Biochemist: A surface rich in strands poses a chemical problem: its polar backbone needs hydrogen-bond partners while its greasy side chains need cover. Our target is a YncE family protein from a Bacteroidota bacterium, and our binder is an 88-residue minibinder.

Target: MNKNLLLNAIAIIVSTLNFANAQTAYIPNSASNNVSVININTGTVIATIPTQIYPSGVAVSPDGTKVYIGHSTNGKISEINTATNTVTTVFQEHLGMLKL

Starting binder: DEIRRRLIALGFSPDSDPRVLEAVLRALAPLDDGGVIRVAFQGSDPSPAEVERAARLAVPINDDFDVSAIEPLPGIPGTYIVRRRPRQ

Predicted starting complex, target first:
């Protein structure tokens, strides 16, 4: 058996088990212009996602696949893909959500 | 109506659950209090201990403050406001 195939199979199994039991938190760091991704079970930062200026608002979609980041000073909203921990889309919003 | 136009412009579907929309808008809105940060959890609702653990990690990363309060955002399971006080 190819050792790389076995290691890949183990990684897939571990990843699915982590989803079943993992608690992940997303914290916008407004001064650093990034979002920290934290594994609560281990107490570690597992990713730091660069974002546009002054991220302050955060919400995770109900199915857990997307994270939305509200930016205080430019009114933009960033969308993060939770599978990749990357910003995939930035939406422009001029008057902020308060007018809604 | 204005809310729906904003959703379409932001790429949100008009078929989205109205409670999800309202919750997202509240979580994304600017806060008047510069002494707060927000924490959002993926998956199931966190325990109070898990929320405090995440908040404690976030506060040292951002500044020299201690956590003074942790409050859930109404209508968004898993999103919390963490209030800070100067570390003494």
């Amino acid at each position: 058996m190819n050792k790389n195939l076995l290691l890949n199979a183990i990684a897939i199994i571990v990843s699915t088990l982590n989803f079943a039991n993992a608690q992940t938190a997303y914290i916008p760091n407004s001064a650093s212009n990034n979002v920290s991704v934290i594994n609560i079970n281990t107490g570690t930062v597992i990713a730091t996602i660069p974002t546009q200026i002054y991220p302050s608002g955060v919400a995770v979609s109900p199915d857990g696949t997307k994270v939305y980041i509200g930016h205080s000073t430019n009114g933009k909203i960033s969308e993060i893909n939770t599978a990749t921990n990357t910003v995939t889309t930035v939406f422009q919003e001029h008057l902020g959500m308060l007018k809604l | 109506d204005e809310i729906r136009r904003r959703l379409i412009a932001l790429g949100f579907s008009p078929d989205s659950d109205p409670r999800v929309l309202e919750a997202v808008l509240r979580a994304l809105a600017p806060l008047d209090d510069g002494g707060v940060i927000r924490v959002a959890f993926q998956g199931s609702d966190p325990s109070p201990a898990e929320v405090e653990r995440a908040a404690r990690l976030a506060v040292p990363i951002n500044d020299d403050f201690d956590v003074s309060a942790i409050e859930p955002l109404p209508g968004i399971p898993g999103t919390y406001i963490v209030r800070r006080r100067p570390r003494q």

Structural biologist: The structures and every shift in binding are computed, with no measurement to confirm them. Mutations are always in the binder, and each variant is compared with the parent, the best design so far.

Biochemist: Is the R6M, A54K variant a poorer binder than the parent?

Structural biologist: Yes, predicted to be far poorer, with no reliable pose. Methionine cannot keep the salt bridge from R6, in the first helix, to target E93. Lysine puts a long, charged chain beside target I38 and I40. Either could be responsible.

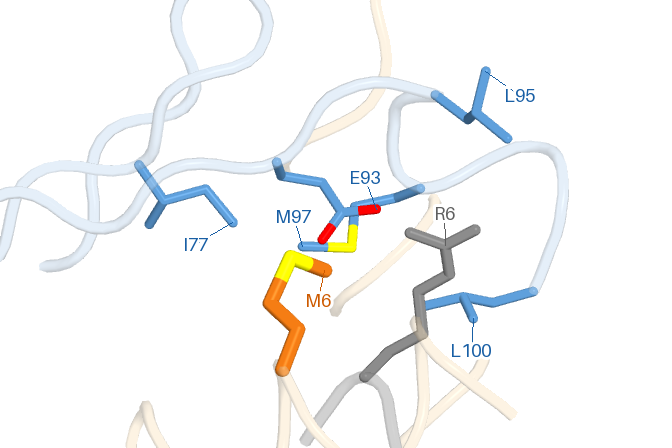
R6M near target E93 and L95, overlaid on the parent's pose, with the old side chain gray, the new orange and target residues blue. The close-ups each come from a single predicted structure, whose polar contacts are dashed; the text goes by what most predictions agree on, which may be fewer bonds.

Biochemist: What is expected of R38Y with T79Y?

Structural biologist: Binding is likely severely impaired, and the placement becomes uncertain. In the parent's first strand, R38 hydrogen-bonds to the backbone of target S56, while T79 grazes target V58 and A59. Two aromatic rings may not fit.

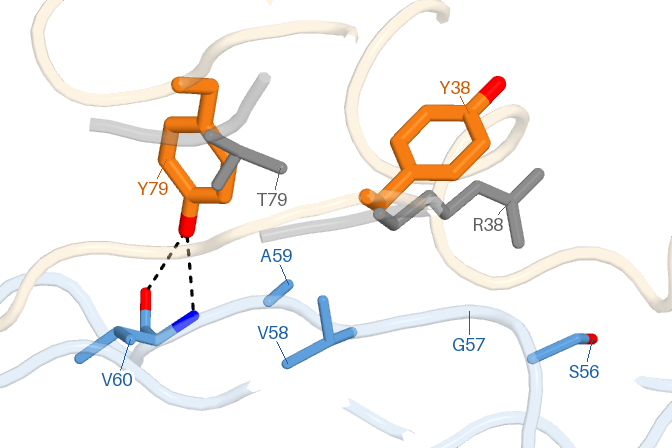
R38Y and T79Y beside target S56 through V60.

Biochemist: Could L10G with F41L boost affinity?

Structural biologist: No, it likely stays level, so the parent stands. Glycine gives up contact with target I77 and F91 but forms a backbone hydrogen bond with target D63. Leucine, in the first strand, loses target A25 yet still covers target I40, perhaps the essential job.

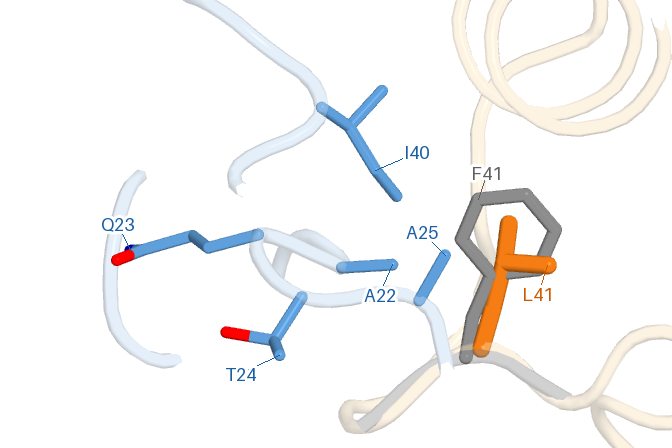
F41L near target A25 and I40.

Biochemist: Does F41Y with I61Q weaken binding?

Structural biologist: Yes, by prediction, and no dependable pose emerges. Loop residue I61 has no stable target contact, so I suspect the tyrosine, which brings a hydroxyl toward nonpolar target A25 and I40.

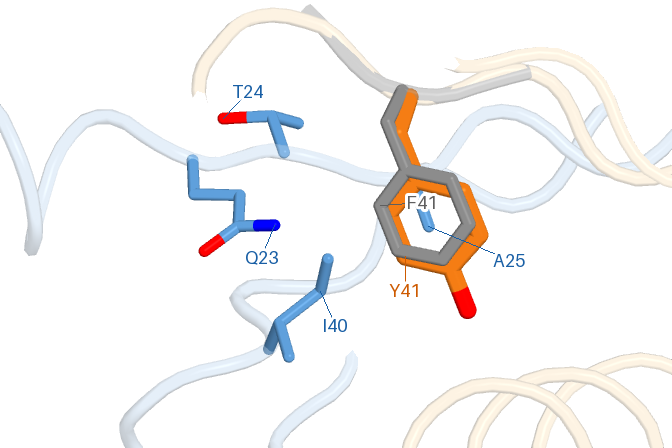
F41Y with target T24, A25 and I40.

Biochemist: Does V20T with F41N strengthen, weaken or preserve binding?

Structural biologist: It weakens it greatly, by this estimate, leaving the pose unresolved. V20, in the second helix, makes no lasting target contact. Asparagine is a poor cover for target I40, suggesting that position 41 should stay nonpolar, though neither mutation is isolated.

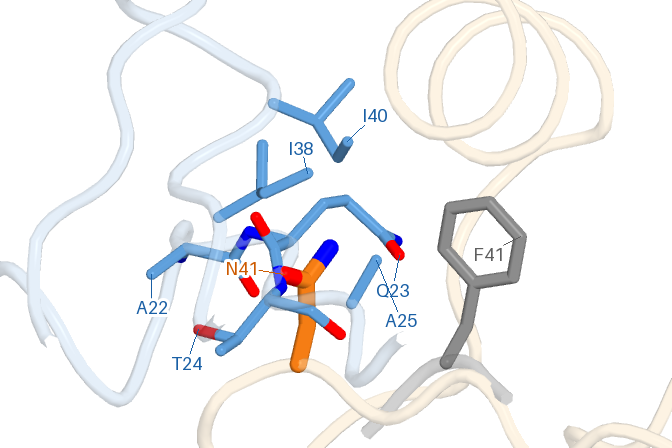
F41N near target A25 and I40, overlaid on the parent's pose.

Biochemist: Is R38K with I61L a poorer binder?

Structural biologist: No, a predicted equivalent, and it is not adopted. Lysine keeps the charge but loses the hydrogen bond to target S56, only brushing that strand. That bond seems dispensable here. Position 61 still has no regular partner.

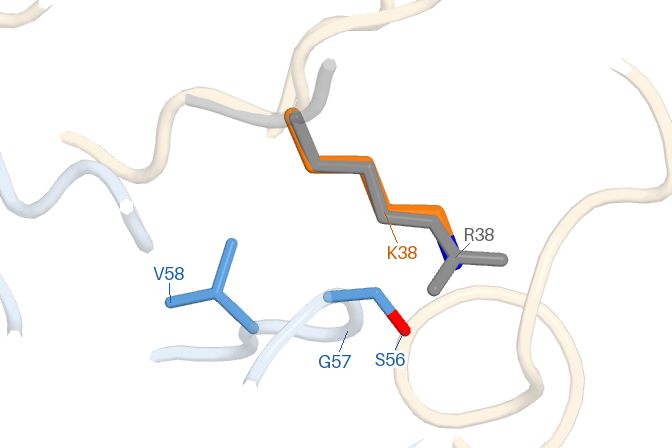
R38K alongside target S56, G57 and V58.

Biochemist: What is the outlook for A54R with L57A?

Structural biologist: Likely much worse, without a trustworthy pose. Both sit in the third helix. Alanine would remove much of the surface that L57 lays against target I38 and G43, while arginine may crowd the nonpolar patch facing A54.

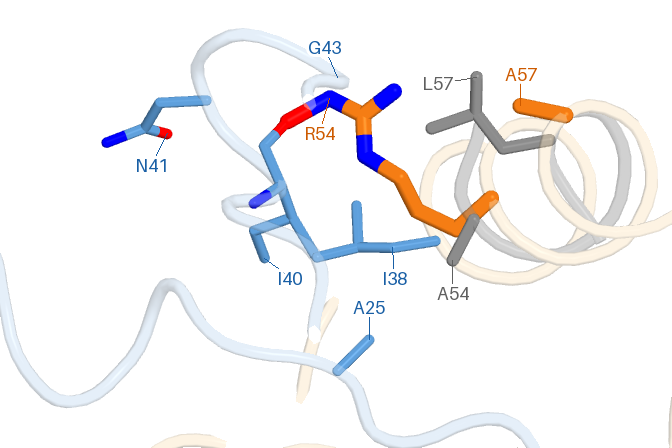
A54R and L57A facing target I38, I40 and G43.

Biochemist: Could A54W with A58F improve affinity?

Structural biologist: No, it likely falls sharply, and the binder cannot be placed with confidence. A58 rests against target I27, with A54 a helical turn away. Both replacements are hydrophobic, so I infer that this face lacks room for them.

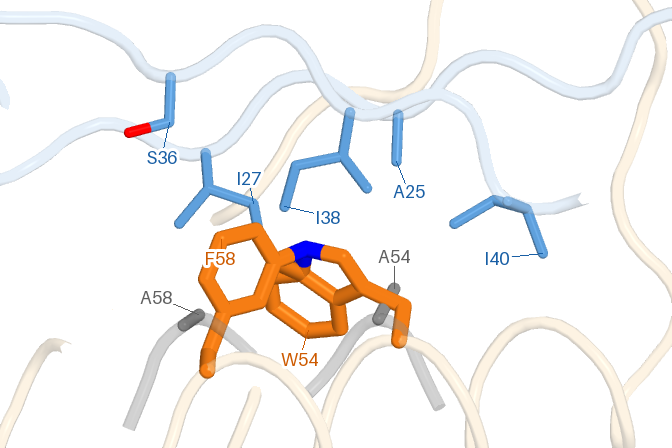
A54W and A58F near target I27, I38 and I40, overlaid on the parent's pose.

Biochemist: Is binding weakened by V20L with I61D?

Structural biologist: No, it is predicted to strengthen, and this becomes the parent. Neither position consistently touches the target before or after, so the contacts do not explain it. Leucine favors helices more than valine does, and aspartate suits exposed loops, so the binder's own fold might benefit.

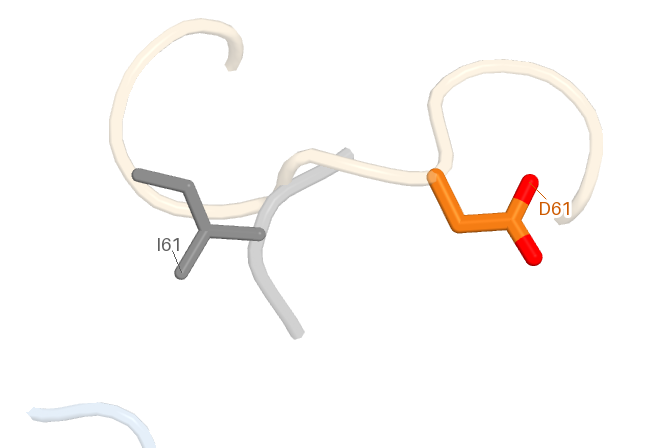
I61D, with the old binder overlaid on the new pose and no target residue near enough to draw.

Biochemist: What is your estimate for A40Y with E50Q?

Structural biologist: Much weaker binding, by this estimate. Position 40 keeps its backbone pairing with target Y26, but its contact shifts from target V58 to Y26, V60 and V67. Binder L28 and Q42 lose contacts, suggesting that the ring displaces its neighbors. Position 50 still touches target I40.

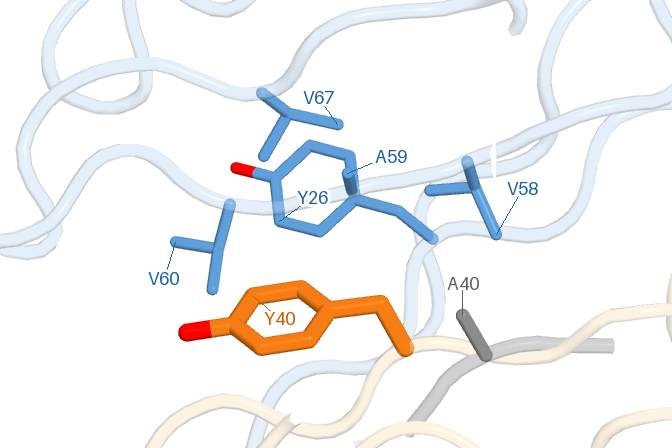
A40Y among target Y26, V58, V60 and V67.

Biochemist: Does R38Q with S44P make a poorer binder?

Structural biologist: No, the two are modelled as equivalent, and the parent stays. Glutamine trades contact with target G57 for a hydrogen bond to the backbone of V58, so positive charge seems optional. Proline, in a loop, retains a backbone hydrogen bond to target Q23 and reaches target A20.

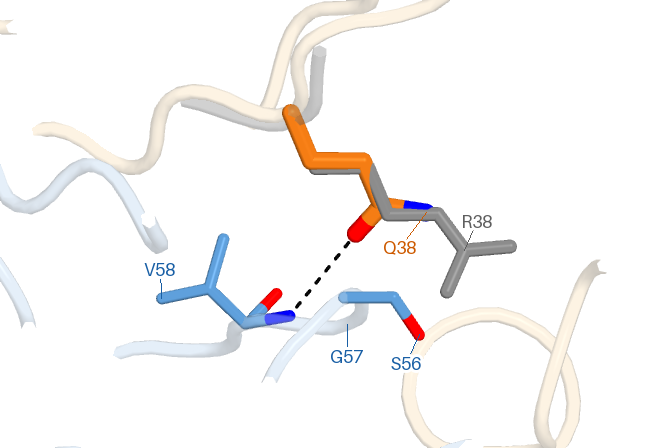
R38Q next to target G57 and V58.

Biochemist: What should we expect from P30L with E50V?

Structural biologist: Likely comparable binding, so neither is kept. Loop position 30 exchanges contact with target S72 and L95 for a backbone hydrogen bond to S56. Valine meets target I40 as glutamate does, suggesting that the charge matters little.

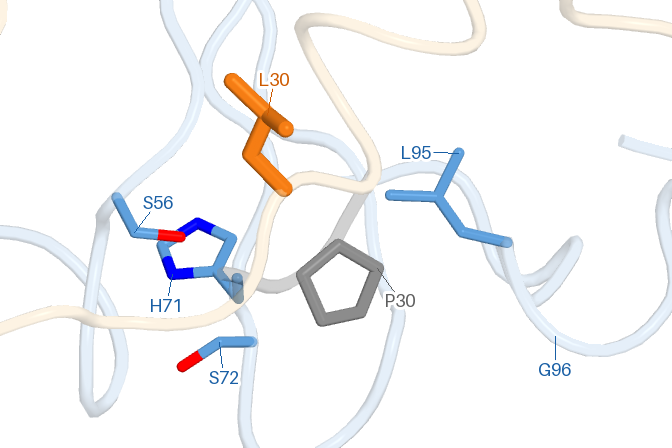
P30L near target S56, S72 and L95.

Biochemist: Could P30A with L31P raise affinity?

Structural biologist: Yes, it likely does, and both are carried forward. Position 30 leaves target S72 and L95, but both mutated residues now make backbone hydrogen bonds to target S56, and binder D32 bonds to target S30. Moving the proline may reshape the loop favorably. P30L also reaches S56 without a gain, so that bond alone seems insufficient.

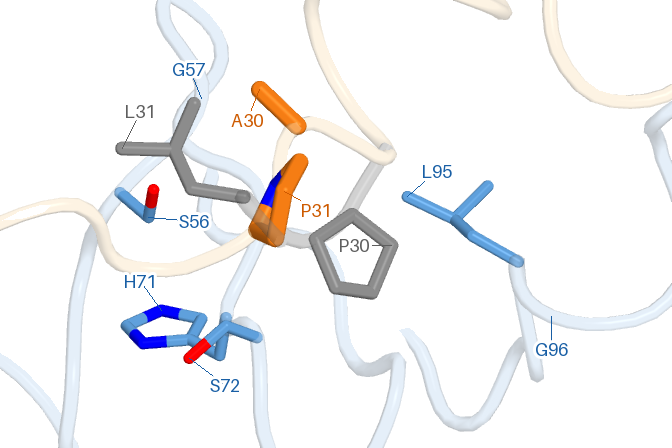
P30A and L31P near target S56, S72 and L95.

Biochemist: Does L10Y with G35H weaken binding?

Structural biologist: No, the prediction is stronger binding, making this the parent. Position 10 leaves target Y68, I77 and F91 for K66, while H35 has no settled target contact. Binder D1 and E2 gain backbone hydrogen bonds to target E93, and L25 meets target L100. The first helix may seat better, but neither mutation can be credited alone.

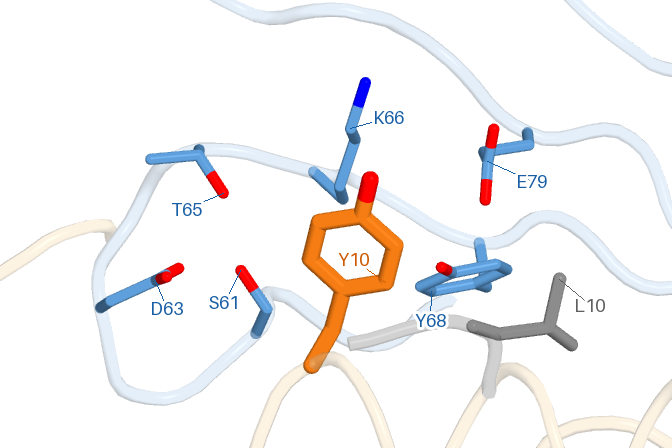
L10Y near target K66 and Y68, with the old binder overlaid on the new pose.

Biochemist: Would I3L with R38E strengthen, weaken or preserve binding?

Structural biologist: Weaken it greatly, by this estimate. I3 nestles against target I77, F91 and E93, whereas leucine only skims the latter two, and the bonds from D1 and E2 disappear. Glutamate gives up target P28 and S56 for a backbone bond to V58. Glutamine makes that bond without apparent cost, so negative charge may be unwelcome.

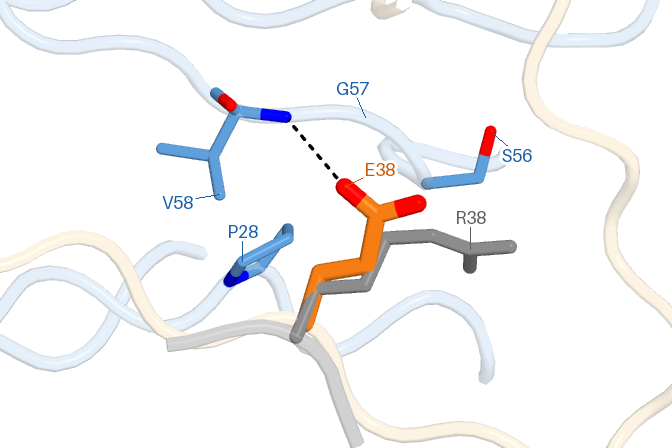
R38E near target P28, S56 and V58.

Biochemist: Is I3L with V39M a poorer binder?

Structural biologist: Yes, predicted poorer. Methionine keeps valine's contact with target I27, and leucine now reaches target Y68, I77, F91 and E93. Yet the hydrogen bonds at the binder's amino terminus vanish again, hinting that isoleucine's shape helps position them. Binder P31 also loses its bond to target S56.

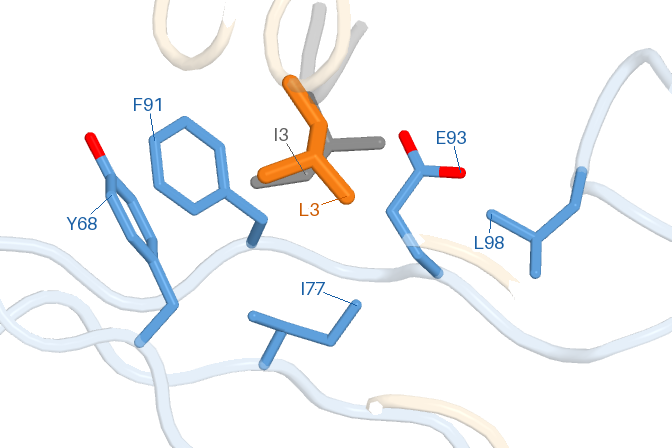
I3L among target Y68, I77, F91 and E93.

Biochemist: What is the expected outcome of E50D with R53L?

Structural biologist: Likely comparable, and the parent remains. Aspartate still meets target I40, and leucine, like arginine, only lightly contacts target I40 and G43. This edge of the third helix appears tolerant.

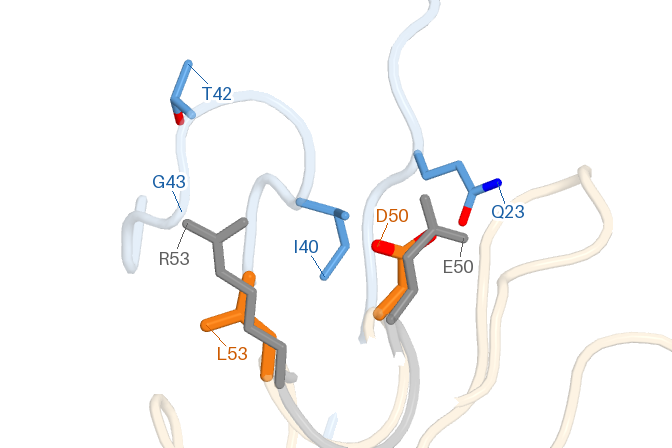
E50D and R53L beside target I40, T42 and G43.

Biochemist: Could D32Y with A40L boost binding?

Structural biologist: No, it likely reduces it substantially. Tyrosine replaces the hydrogen bond to target S30 with simple contact. Leucine keeps the backbone pairing with target Y26 and spreads onto A59, V60 and V67, but binder F12 loses target A59 and Y68. As with A40Y, extra bulk may push other contacts apart.

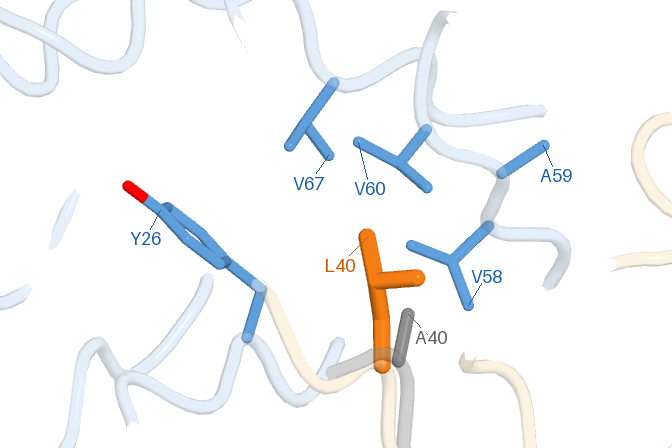
A40L among target Y26, V58, V60 and V67.

Biochemist: Which design comes out best overall?

Structural biologist: The one carrying V20L, I61D, P30A, L31P, L10Y and G35H. It is predicted to bind far better than the start, with a confidently modelled interface.

Final binder: DEIRRRLIAYGFSPDSDPRLLEAVLRALAAPDDGHVIRVAFQGSDPSPAEVERAARLAVPDNDDFDVSAIEPLPGIPGTYIVRRRPRQ

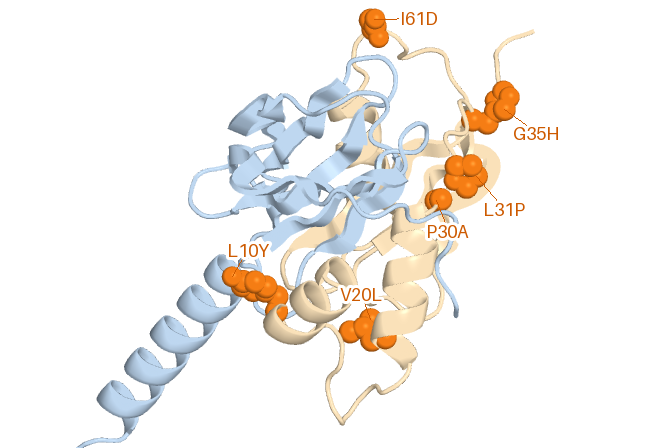
The final complex, with the target pale blue, the binder pale orange and side chains that differ from the start as orange spheres.

Biochemist: So what does this target want from a binder?

Structural biologist: The predictions favor a strand that pairs, through binder A40 and Q42, with the backbone of target Y26 and T24. Hydrophobic side chains surround it: phenylalanine or leucine at 41 over target I40, L57 against target I38, and F12 and L28 around target Y68. In the first helix they favor I3 against target I77 and F91, with R6 in a salt bridge, now to target E79. The loop from 30 to 32 offers hydrogen bonds to target S56 and S30.

Position 38 appears to accept arginine, lysine or glutamine, and 50 and 53 seem forgiving. Because the mutations come in pairs, the cautions are inferences: avoid bulk at 40, 54 and 58, polar groups at 41, glutamate or tyrosine at 38, and leucine at 3.